Scientist: The target is protein adenylyltransferase: MLTREKIIQKLREELPFLKKEFGVKSIGIFGSYTKGTQSKDSDIDLIIEFEKPIGLAFMDLASYVEELLGKKVDILTPEGIKSIRVNKIAKDIKKSVIYV

The starting binder is: MSERRRREYRRMLRREIREIRELKREAEELGEIPDIMRTFSILSFIEYFFLEKFYSVDADELIEFLERIIEKLEEILEEL

Colleague: All structures and binding effects here are predictions from computer-built interfaces, not measurements.

Scientist: What comes of giving the binder alanine in place of Tyr48 and aspartate in place of Val57?

Colleague: The modelled interface improves greatly, and this mutant becomes the parent sequence. The starting binder has no reliable placement to compare with. Now Ala48 rests against target Phe50 and Phe58 and makes a backbone hydrogen bond with target Ile54, while Asp57 bonds to the backbone of target Arg85. A small side chain may let the second helix sit close, though either substitution could be responsible.

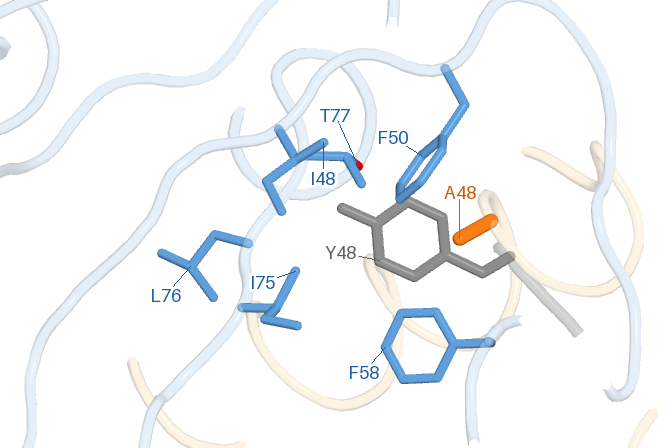
Alanine in place of Tyr48 near target Phe50 and Phe58, with the old side chain gray, the new one orange and target residues blue. In every panel, a dashed line is a polar contact in that particular model; the discussion ignores those that don't recur across predictions.

Scientist: And phenylalanine in place of Glu8, with leucine in place of Phe40?

Colleague: That pair is predicted to strengthen binding, and both carry forward. Glu8, in the first helix, has no stable partner, whereas Phe8 lies against target Met59, Asp60 and Ser63. In the second helix, Leu40 keeps target Ile81 and Ile84, trading Leu76, Asn87 and Ala90 for Ile89. Binder Met37, Thr39 and Leu43 also gain contacts, so better burial of nonpolar surface is a plausible cause.

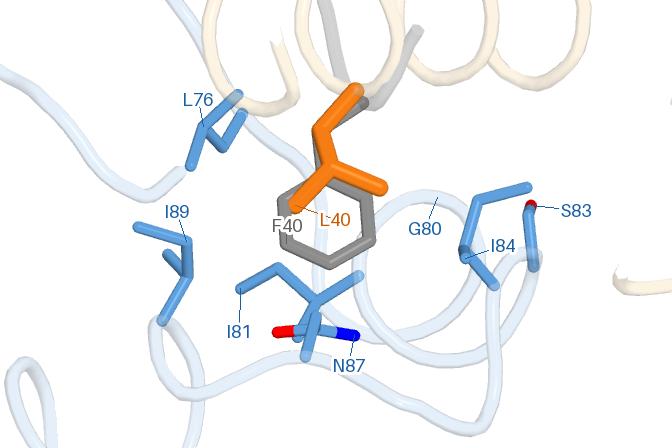
Leucine in place of Phe40, beside target Ile81, Ile84 and Ile89.

Scientist: How about leucine in place of Glu16 and glutamine in place of Phe49?

Colleague: The modelled interface deteriorates sharply, so the parent sequence stays. Position 16 only grazes target Met59 either way. Phe49 covers target Gly55 and Leu56 and bonds to the Gly55 backbone; Gln49 keeps only the packing against Gly55. Binder Ala48 also loses its bond with target Ile54, suggesting that the ring holds this helix end in position for backbone pairing.

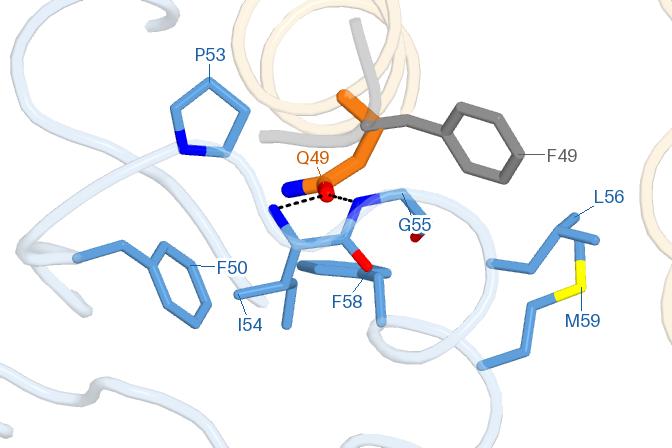
Glutamine in place of Phe49, near target Ile54, Gly55 and Leu56.

Scientist: What about valine in place of Leu40 and asparagine in place of Ile76?

Colleague: This mutant is predicted to bind more weakly and is dropped. Val40 touches target Leu76 and Ile81 but no longer Ile84 or Ile89, and in the third helix Asn76 loses a faint contact with target Leu56. Binder Ser44 gains a hydrogen bond to target Thr77, but those to target Ser83 and Arg85 from binder Phe54 and Asp57 disappear. Valine may be too short here, although its effect is not isolated.

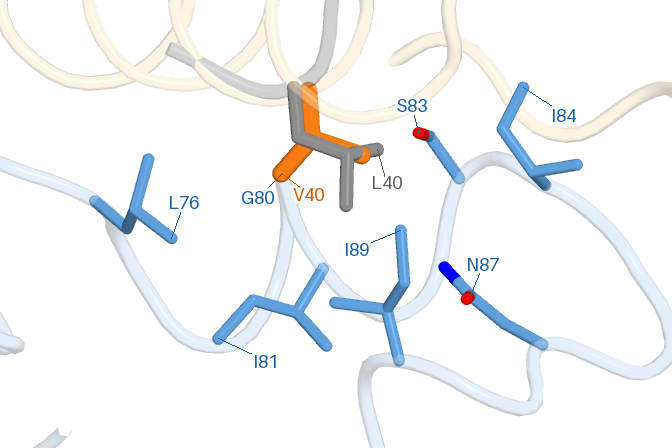
Valine in place of Leu40, with target Leu76, Ile81, Ile84 and Ile89.

Scientist: Suppose the binder has arginine in place of Ser41 and glycine in place of Leu51.

Colleague: The modelled interface improves, and both join the parent sequence. Ser41 hardly reaches the target strand from Asp74 to Leu76, while the longer Arg41 leans on Leu76. Gly51 gives up most of leucine's contact with target Pro53. Either the added reach or a more flexible loop after the second helix could account for the gain.

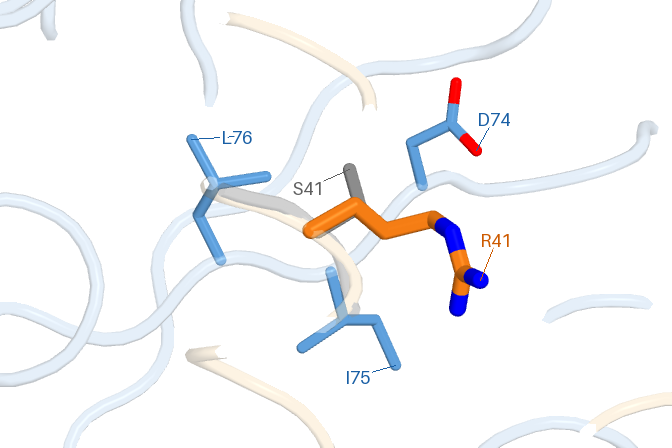
Arginine in place of Ser41, by target Asp74, Ile75 and Leu76.

Scientist: What of isoleucine in place of Leu13 and aspartate in place of Tyr55?

Colleague: Predicted binding is about the same, so neither is kept. Ile13 has less contact than leucine with target Leu56 and Met59. Tyr55 hydrogen-bonds to target Glu79 and lies against Lys82, while Asp55 forms a salt bridge with target Arg85 instead. The gains and losses may cancel.

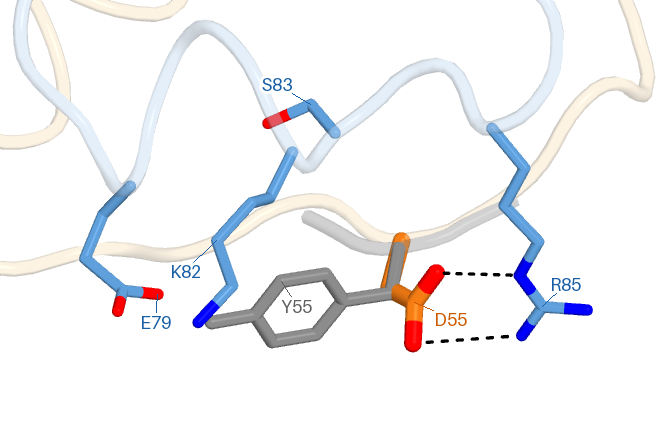
Aspartate in place of Tyr55, with target Glu79, Lys82 and Arg85.

Scientist: And tyrosine in place of Arg41, plus lysine in place of Tyr55?

Colleague: The modelled interface holds level, and the parent sequence stands. Tyr41 extends the contact with target Leu76 to Asp74 and Ile75 and hydrogen-bonds to target Asp45. Lys55 loses the bond to target Glu79 and merely brushes Lys82 and Ser83, perhaps offsetting that gain.

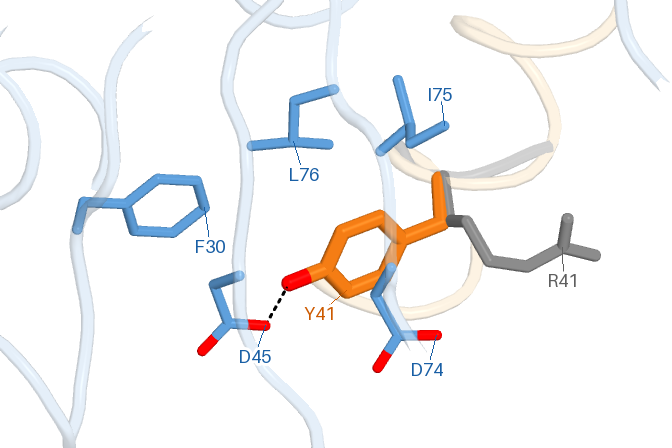
Tyrosine in place of Arg41, near target Asp45, Asp74, Ile75 and Leu76.

Scientist: What happens with glutamine in place of Glu47 and glycine in place of Lys53?

Colleague: Predicted binding hardly moves, and neither carries forward. Like glutamate, Gln47 hydrogen-bonds to target Thr77 and touches Glu79, so that bond seems not to need a charge. Gly53 loses lysine's contact with target Glu79 at no evident net cost.

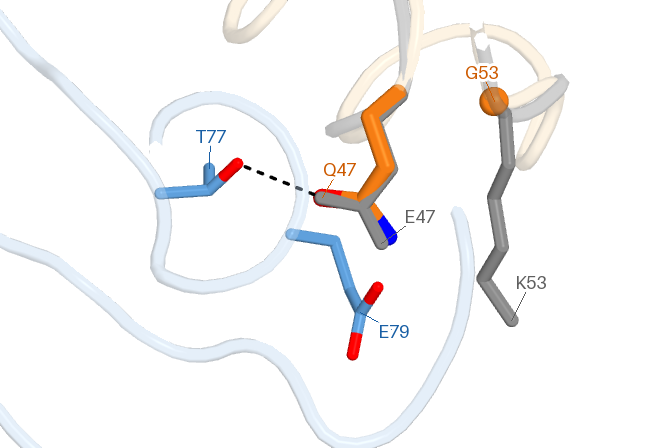
Glutamine in place of Glu47 and glycine in place of Lys53, by target Thr77 and Glu79.

Scientist: How does isoleucine in place of Arg41 fare with threonine in place of Ser56?

Colleague: The mutant is predicted to bind about as tightly as the parent sequence, which stays. Ile41 keeps target Leu76 and adds Asp74. Thr56 retains serine's bond with target Ser83, which joins the two backbones and so need not involve the side chain.

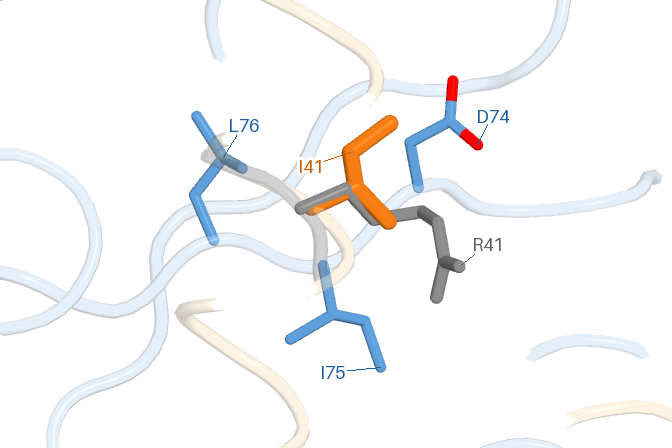
Isoleucine in place of Arg41, beside target Asp74 and Leu76.

Scientist: And asparagine in place of Ser44, with phenylalanine in place of Ala48?

Colleague: Together they are predicted to weaken binding greatly, and both are dropped. Asn44, like serine, meets target Leu76 and bonds to Thr77. Phe48 keeps alanine's contacts and adds target Ile75, Leu76 and Thr77. Farther off, however, binder Ile33 and Ile36 lose target Ile84. The extra bulk may shift the helix, so more local contact need not mean a better fit.

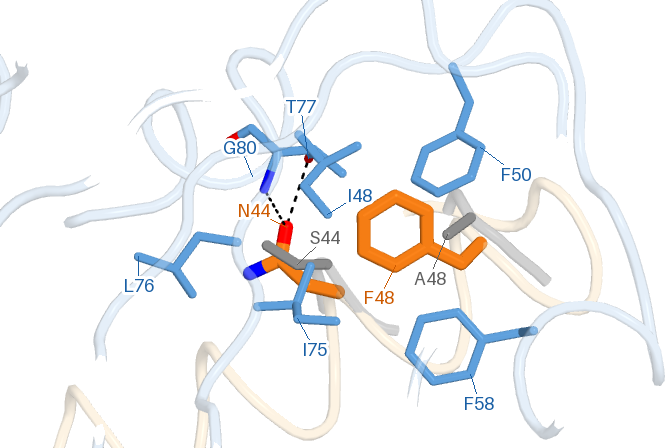
Phenylalanine in place of Ala48 and asparagine in place of Ser44, with target Phe50, Phe58, Leu76 and Thr77.

Scientist: What about glutamine in place of Asp57 and methionine in place of Leu80?

Colleague: There is little predicted change, and the parent sequence remains. Gln57 touches target Ile84 and Arg85 but lacks aspartate's salt bridge and hydrogen bond with Arg85. At the binder's tail, Met80 settles against target Leu56, which leucine only skims, and this may compensate.

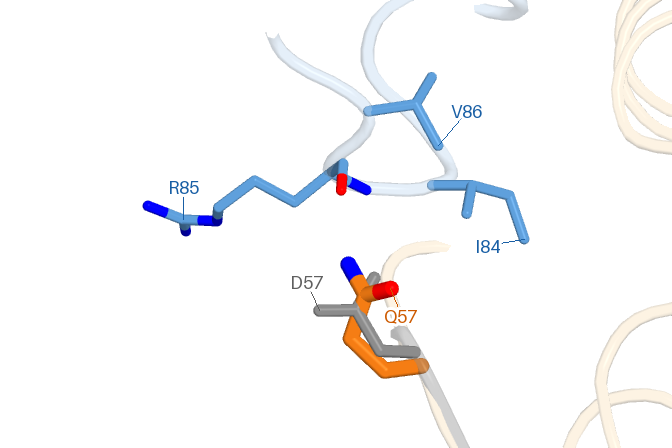
Glutamine in place of Asp57, near target Ile84, Arg85 and Val86.

Scientist: Suppose it has leucine in place of Ile33 and histidine in place of Ser56.

Colleague: The modelled interface is no better or worse, so neither is retained. Leu33 meets target Ile84 just as isoleucine does. His56 loses the backbone bond with target Ser83, and the contacts don't explain why that costs so little.

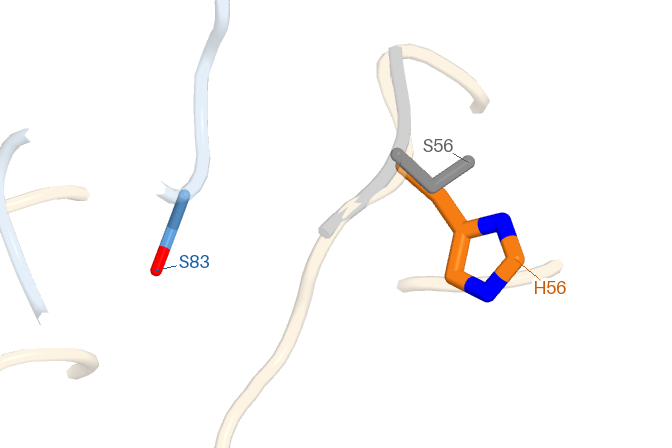
Histidine in place of Ser56, beside target Ser83.

Scientist: And methionine in place of Phe50, with lysine in place of Tyr55?

Colleague: Predicted binding stays much the same, and the parent sequence is kept. Binder position 50 scarcely reaches target Pro53 with either side chain. Lys55 reduces tyrosine's hold on target Glu79 and Lys82 to glancing contacts, which suggests that the tyrosine is dispensable.

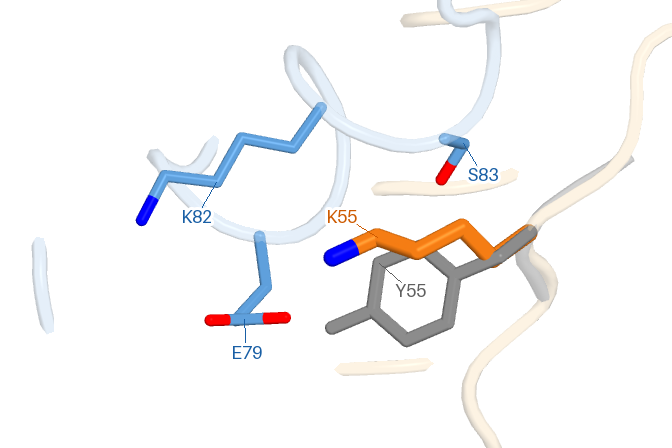
Lysine in place of Tyr55, with target Glu79, Lys82 and Ser83.

Scientist: What follows from arginine in place of Met12 and aspartate in place of Ile36?

Colleague: The pair is roughly neutral for predicted binding and is set aside. Arg12 preserves the contact with target Met59 and adds a salt bridge to target Glu66. Asp36 surrenders nearly all of isoleucine's packing against target Ile84, Asn87 and Ile89. A new charge pair may be balancing lost nonpolar contact.

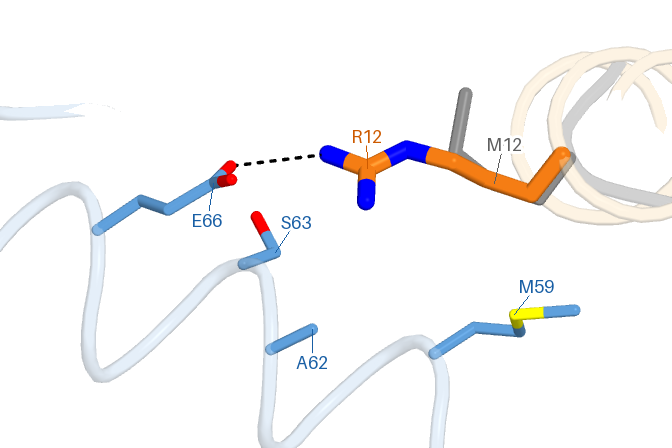
Arginine in place of Met12, near target Met59 and Glu66.

Scientist: How about tyrosine in place of Ala48 and proline in place of Phe54?

Colleague: This mutant is predicted to bind far more weakly, so the parent sequence stands. Tyr48 keeps alanine's contacts and adds hydrogen bonds to the target backbone at Ile48, Leu76 and Thr77. Pro54, which has no backbone amide hydrogen, touches target Ser83 but loses the bond to it. Binder Ile33, Leu40 and Leu43 also lose contacts. The large ring may displace the helix, though proline could contribute.

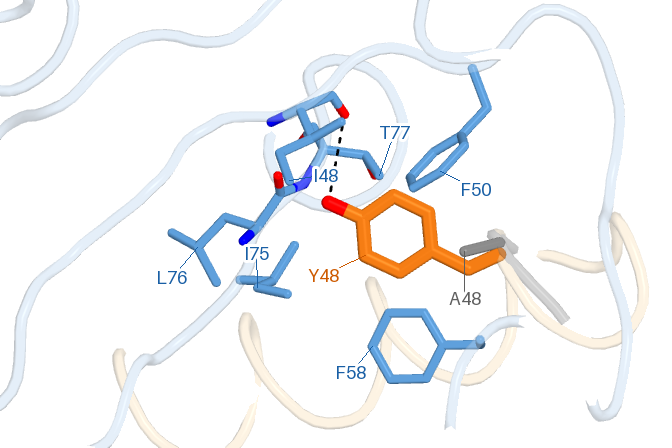
Tyrosine in place of Ala48, among target Ile48, Phe50, Phe58 and Thr77.

Scientist: And valine in place of Ile33, plus alanine in place of Phe54?

Colleague: The modelled interface fares about equally, and neither is adopted. The shorter Val33 only grazes target Ile84. Ala54 keeps the backbone bond to target Ser83, apparently without needing a ring. Nearby, binder Lys53 gains a salt bridge to target Glu79 as binder Tyr55 lets go of Glu79 and Lys82.

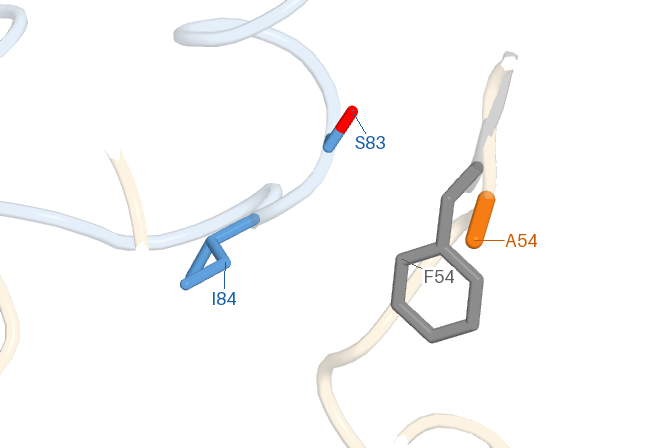
Alanine in place of Phe54, by target Ser83 and Ile84.

Scientist: What about tyrosine in place of Ala48 with alanine in place of Ile76?

Colleague: The modelled interface deteriorates greatly, and the mutant is discarded. Tyr48 keeps target Phe50, Phe58 and Ile54 and adds Thr77, while Ala76 loses only a light touch on target Leu56. These contacts don't explain the drop. Crowding at binder position 48 would fit every aromatic variant there, but Ala76 might also loosen the binder's fold.

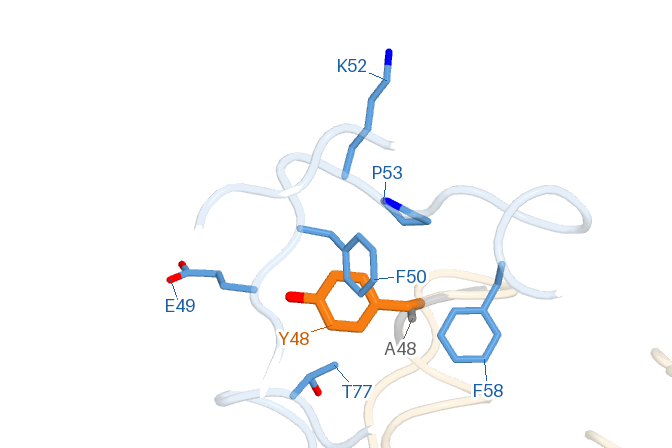
Tyrosine in place of Ala48, with target Phe50, Phe58 and Thr77.

Scientist: And glutamate in place of Met12, with tyrosine in place of Leu40?

Colleague: Predicted binding is essentially unchanged, so the parent sequence stays. Glu12 still lies against target Met59. Tyr40 keeps leucine's partners and adds target Leu76 and Ile93, while binder Phe54 loses its bond to target Ser83. This patch seems to accept a ring without clear benefit.

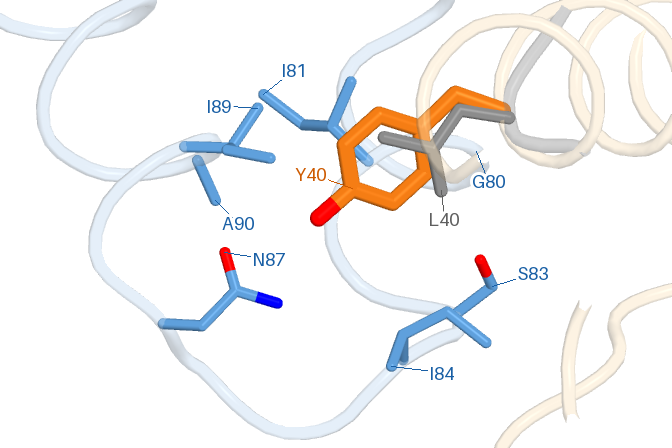
Tyrosine in place of Leu40, beside target Ile81, Ile84 and Ile89.

Scientist: Which sequence is best overall?

Colleague: The one combining Phe8, Leu40, Arg41, Ala48, Gly51 and Asp57. It has a confidently modelled interface and is predicted to bind far more tightly than the starting binder: MSERRRRFYRRMLRREIREIRELKREAEELGEIPDIMRTLRILSFIEAFFGEKFYSDDADELIEFLERIIEKLEEILEEL

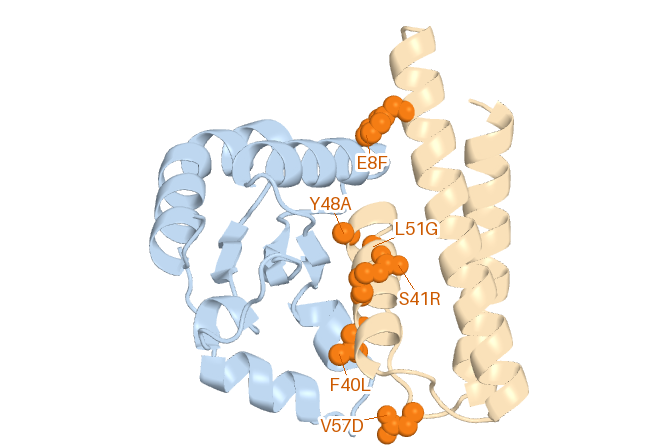
The whole final complex, with the target pale blue, the binder pale orange and side chains that differ from the start as orange spheres.

Scientist: So what does this target want from a binder?

Colleague: The substitutions come in pairs, so individual preferences are inferences. The predictions favor a closely seated second helix, with small Ala48 against target Phe50 and Phe58, and aromatic Phe49 over target Gly55 and Leu56, both making backbone hydrogen bonds. Binder position 40 suits leucine, or a comparable reach to target Ile81, Ile84 and Ile89, and position 41 accepts arginine, tyrosine or isoleucine against target Leu76.

On either side, they favor nonpolar packing on target Met59, as from binder Phe8, and a loop that lies along target Ser83 to Arg85. That loop tolerates varied side chains at binder positions 53 to 57. The things to avoid, by these predictions, are an aromatic ring at binder position 48 and glutamine at 49, and, less certainly, valine at 40, asparagine at 44, proline at 54 or a small or polar residue at 76.